Mutating a minibinder against pyridoxine 5'-phosphate synthase

Pyridoxine 5'-phosphate synthase is a bacterial enzyme of vitamin B6 biosynthesis. The site considered here consists of two short strands, one near each end of the target sequence, and the helices and loops around them.

Target sequence: MNLEMAVTEEMVNIALETKPEYVCLVPEKREELTTEGGLDVVGHLDKIKAAIEKLTAAGIKVSLFIDPEQSQIDASKAAGAPFVELHTGHYAEATDDKELAKELERIAEAARYADSQGITVNAGHGLTYHNVGPIAALPEIYELNIGHSIIGRAVFDGLHKAVADMKL

Starting binder, 63 residues: SLEDEIVRAAEDLARIARENFLGGDFKLTKDIPLSKHVTIVVTVELDKDTGELFPGLGFRIRK

All structures and outcomes below were computed rather than measured, so real binding may differ.

At the start, the binder's first strand paired with target N2 and E4, its third strand ran along target Y142 to H148, and its helix rested against target M1. Each step mutated the best design so far, called the template.

Step 1 tried F59->L in the third strand, where phenylalanine made a backbone hydrogen bond with target I146 and packed against I146 and I151. Predicted binding stayed level, and the template was unchanged. The binder shifted, with leucine keeping the backbone bond and meeting target Y129, so the aromatic ring seemed dispensable.

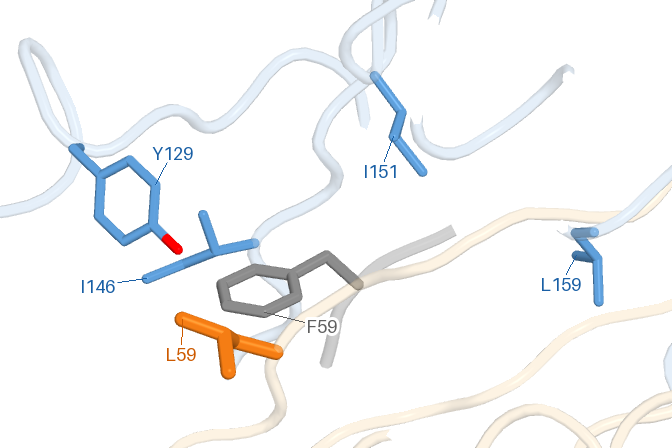
F59->L, with the old side chain in gray, the new one in orange, and target Y129, I146, I151 and L159 in blue. Each close-up shows one of several predicted models, with close polar atoms joined by dashes; the description keeps to bonds found in a majority of the models.

Step 2 made L34->M, at a loop leucine that touched target V163. The modelled association was on par with the template, so leucine stayed. Methionine found no lasting contact, which suggests that the one with V163 mattered little.

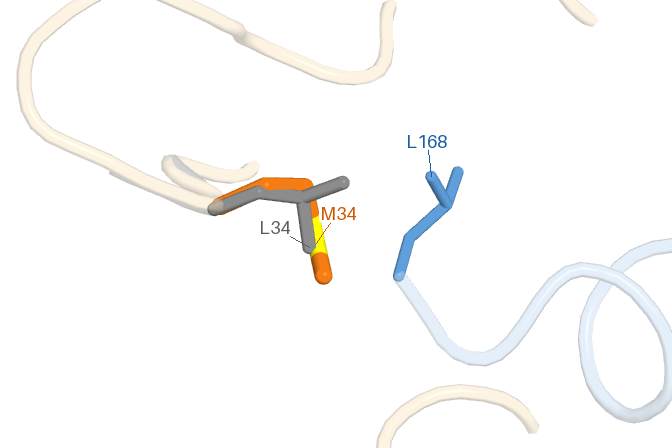
L34->M near target L168, with the old binder overlaid on the new pose.

Step 3 was R62->M. This third-strand arginine lay against target Y142 and E143 and formed a salt bridge with the latter. The mutant was predicted to perform like the template and was set aside. Methionine still touched E143 without any charge, so this salt bridge was apparently optional.

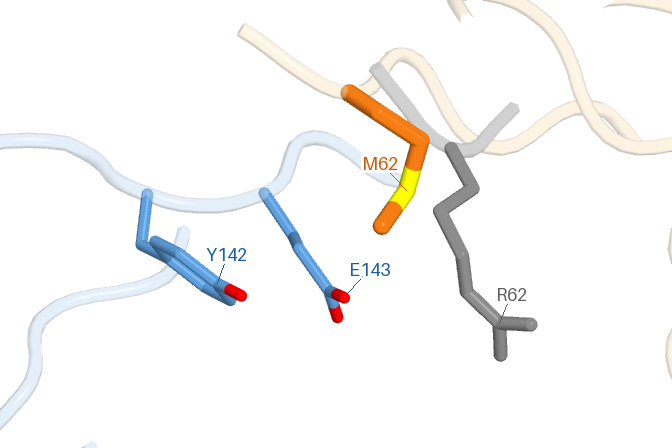
R62->M beside target Y142 and E143.

Step 4 introduced T29->S in the first strand, where threonine paired its backbone with target N2 and made a further hydrogen bond to it. Against the template, predicted binding was stronger, and S29 was carried forward. Serine, which keeps the hydroxyl but lacks the methyl group, made the same bonds, so the contacts do not explain the gain.

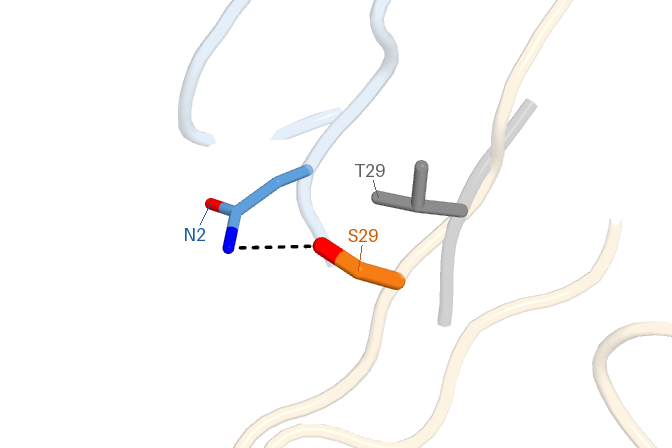
T29->S beside target N2.

Step 5 combined D31->P + F59->I. The first-strand aspartate grazed target N2, and the phenylalanine had its backbone bond with target I146. Computed binding held level, and neither mutation was kept. Proline made no stable contact, while isoleucine kept the bond and reached target M166. Elsewhere, binder I16 left target M1 and binder S29 lost its additional hydrogen bond to N2, so gains and losses may have cancelled.

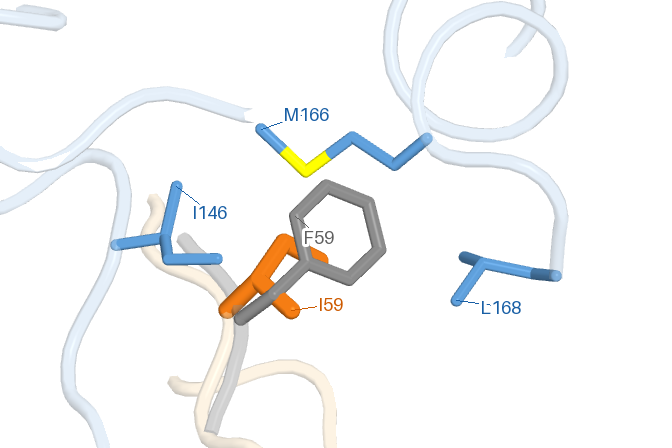
F59->I among target I146, M166 and L168.

Step 6 tried G58->T, at a third-strand glycine in faint contact with target I146, G147 and H148. The modelled association was disfavored relative to the template, and glycine stayed. Threonine packed against G147. A branched side chain may crowd a spot where the two backbones come close, so an added contact need not help.

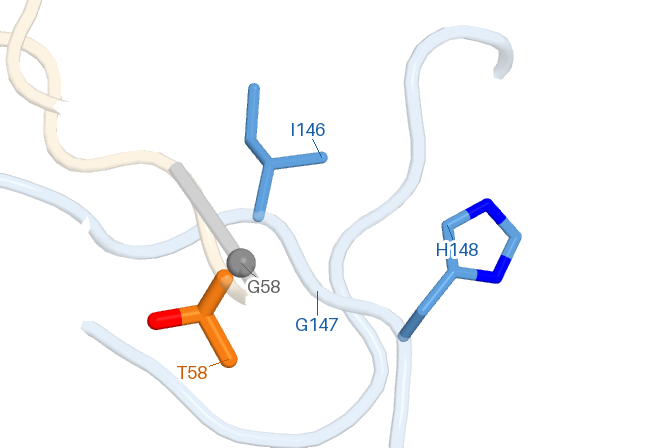
G58->T alongside target I146, G147 and H148.

Step 7 made R60->M, replacing a third-strand arginine that leaned on target E143 and hydrogen bonded to N145. In the prediction this binder performed like the template, which remained in place. Methionine preserved the E143 contact without the hydrogen bond, perhaps because its long, flexible chain can stand in for arginine's nonpolar stem.

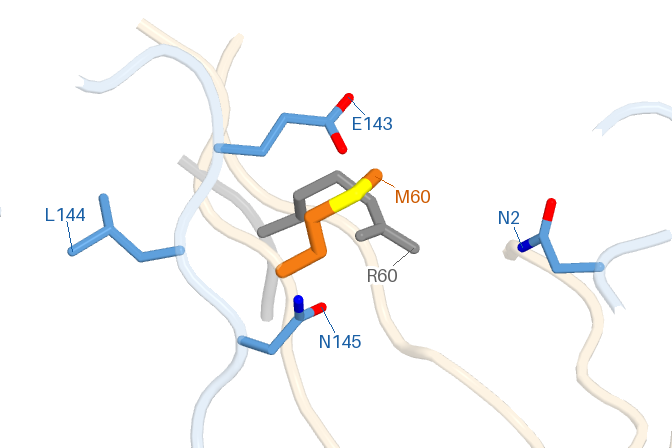
R60->M with target N2, E143, L144 and N145.

Step 8 changed both arginines with R60->L + R62->G. Between them they had touched target Y142, E143 and N145, with R62 supplying a salt bridge to E143. Compared with the template, predicted binding was weaker, and the pair was dropped. The binder could not be placed reliably, leaving no new contacts to interpret. Losing both positive charges near E143 may have hurt, or glycine may have loosened the strand, but the two mutations cannot be judged separately.

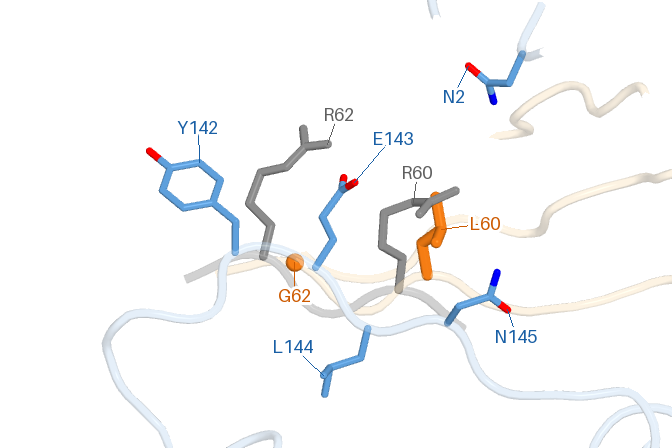
R60->L + R62->G with target N2 and Y142 through N145.

Step 9 was L13->F, at a helix leucine that packed against target M1. Predicted binding dropped, and leucine was retained. The binder's position on the target became uncertain. One possibility is that the bulkier, rigid ring did not fit between the helix and M1.

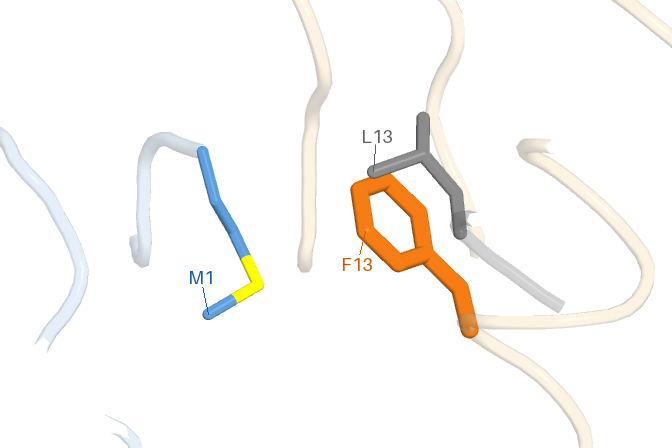
L13->F next to target M1.

Step 10 tried L28->Q in the first strand, where leucine sat against target M1 and L3. The computed association was less favorable than the template's, so the mutation was discarded. Glutamine only brushed M1, N2 and L3. The binder shifted, bringing its A10, F26 and L53 against target L159, M11 and V163, respectively. Those contacts apparently could not make up for putting a polar amide in a hydrophobic patch.

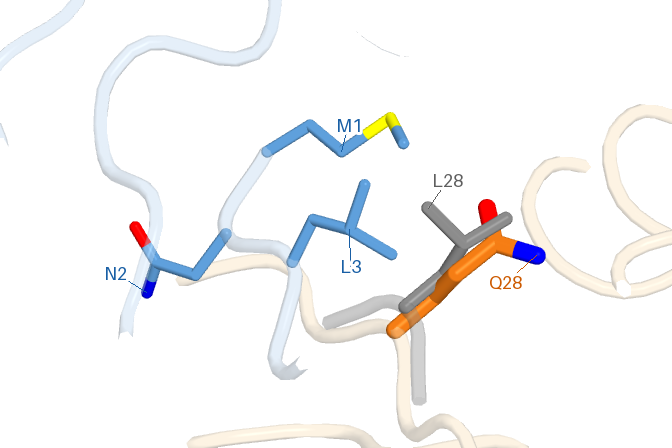
L28->Q beside target M1, N2 and L3.

Step 11 introduced G24->H, at a loop glycine with no consistent target contact. The binder bearing it was predicted to outperform the template and took its place. Histidine packed against E10, M11 and I14 on a target helix, and binder F21 picked up contact with target T18. The ring probably helped by covering surface that glycine could not reach.

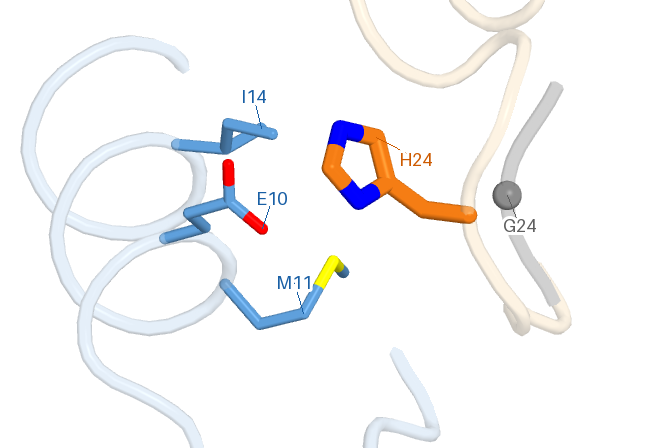
G24->H with target E10, M11 and I14.

Step 12 applied L28->Q to this new template, where leucine still touched target M1 and L3. Predicted binding was weaker than the template's, and leucine stayed. Glutamine packed against M1 alone, and binder I16 lost its hold on that residue, although binder F26 and L57 gained contacts with target L3 and I151, respectively. The same outcome in two backgrounds points to a preference for a nonpolar side chain here.

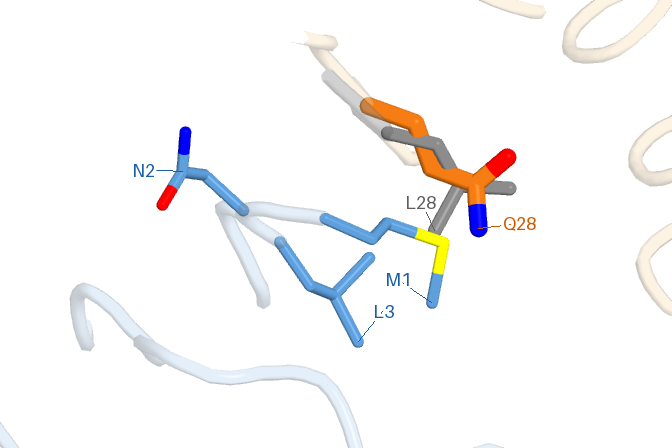
L28->Q with target M1, N2 and L3.

Step 13 made R60->Q. In this template the arginine rested on target E143, formed a salt bridge with it and hydrogen bonded to N145. Modelled binding stayed level, and arginine was kept. Glutamine lay against E143 and hydrogen bonded to both partners. Together with the methionine variant, this suggests that a long side chain can serve here without a charge.

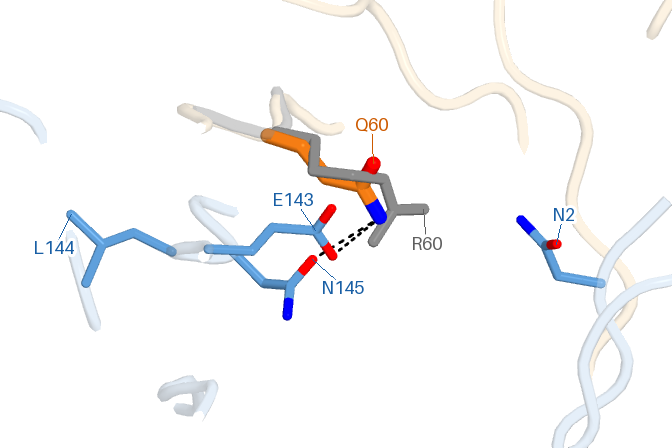
R60->Q near target N2, E143, L144 and N145.

Step 14 reversed a charge with E3->K, at a helix position that by then had no stable target contact. The predicted association matched the template's, and the mutation was left behind. Lysine found no partner either. Binder A10 and P55 met target L159 and binder R18 met target M166, with no evident benefit.

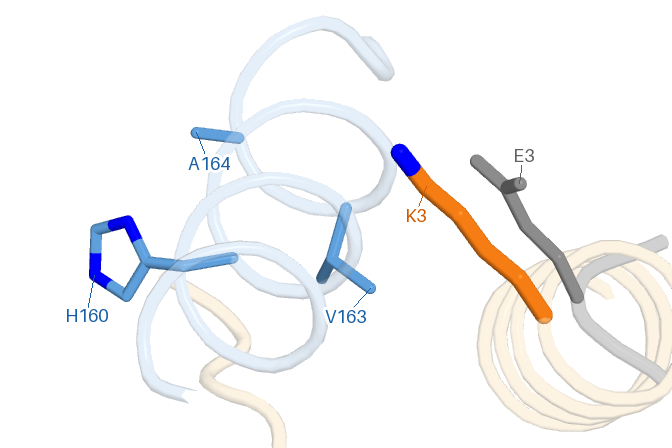
E3->K with target H160, V163 and A164.

Step 15 tried F26->V in the first strand, where the ring only skimmed target L3, E4, M11 and R30. This binder outperformed the template in the prediction and replaced it. Valine packed against L3 and M11. Binder D25 gained contact with target K29 and a salt bridge to R30, and binder E45 formed one with K29, while binder I61 lost its packing against target L144. Valine suits strands, and its smaller size may have let this edge settle closer to the target's positively charged loop.

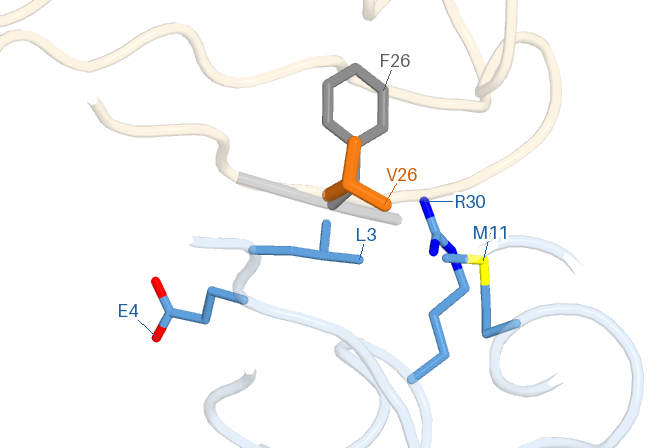
F26->V among target L3, E4, M11 and R30.

Step 16 paired A10->R + F59->L. The helix alanine had no persistent target contact, and the phenylalanine held its backbone bond with target I146. Against the template, computed binding was stronger, and both mutations were carried forward. Arginine found no regular partner, and leucine kept the backbone bond. Binder I61 now packed against target L144, M166 and L168, while binder P55 left target F156. Better seating of I61 may explain the gain, but neither mutation can be credited alone, especially as F59->L had been neutral on an earlier template.

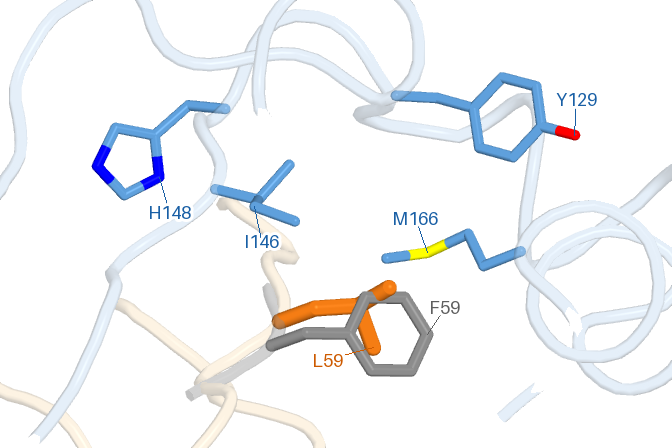
F59->L with target Y129, I146, H148 and M166.

Step 17 made S1->N + D12->E, at the binder's N-terminus and in its helix, neither in sustained contact with the target. Predicted binding stayed level, and the template stood. The new residues did not engage the target either, which probably explains the result. Binder I61 lost contact with target L168 at no clear cost.

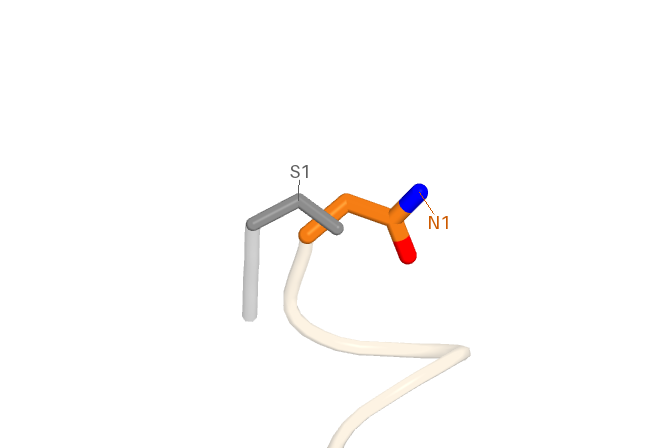
S1->N, with no target residue near enough to be drawn.

Step 18 tried N20->F, at a helix asparagine touching target T18. The modelled association was on par with the template, so asparagine remained. Phenylalanine reached target E17 as well as T18, but binder L28 lost its contact with target M1, possibly an even trade.

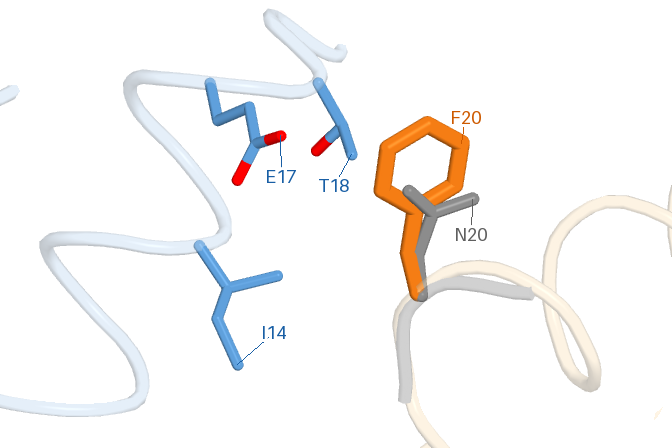
N20->F beside target I14, E17 and T18.

The best design was therefore the one from step 16, carrying A10->R + G24->H + F26->V + T29->S + F59->L. It was predicted to bind far better than the start, with a confidently modelled interface.

Final binder: SLEDEIVRAREDLARIARENFLGHDVKLSKDIPLSKHVTIVVTVELDKDTGELFPGLGLRIRK

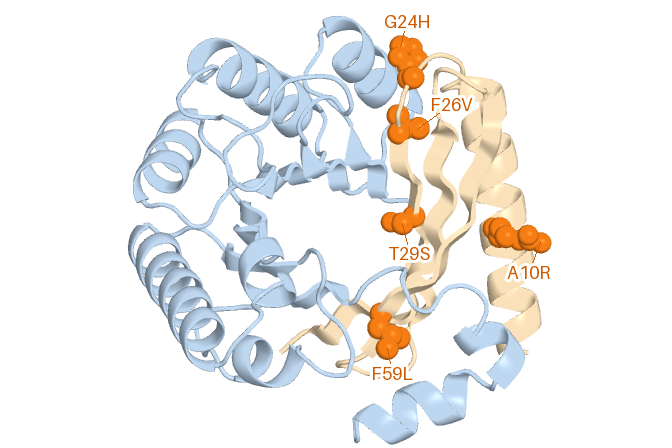
The final complex, with the target in pale blue, the binder in pale orange and the side chains that differ from the start as orange spheres.

For this target, the predictions favor a binder that pairs backbones with both target strands: binder K27 and S29 with target E4 and N2, and binder L59, I61 and K63 with target I146, L144 and Y142. Around that frame they favor well-fitted nonpolar side chains, with binder L13, I16 and L28 over target M1, binder F21 and a compact V26 over target L3 and M11, and binder I61 against target L144, I146 and M166. Serine was preferred to threonine at binder position 29, and histidine to glycine at 24, where it reached the target helix. Acidic binder residues D25, E45, D47 and D49 complemented target K29 and R30.

Binder position 59 tolerated several hydrophobic residues, and either arginine at 60 or 62 could give way singly to a long neutral side chain. The predictions argue against a polar residue at 28, an aromatic ring at 13, a branched residue in place of G58, and replacing the two arginines together with leucine and glycine.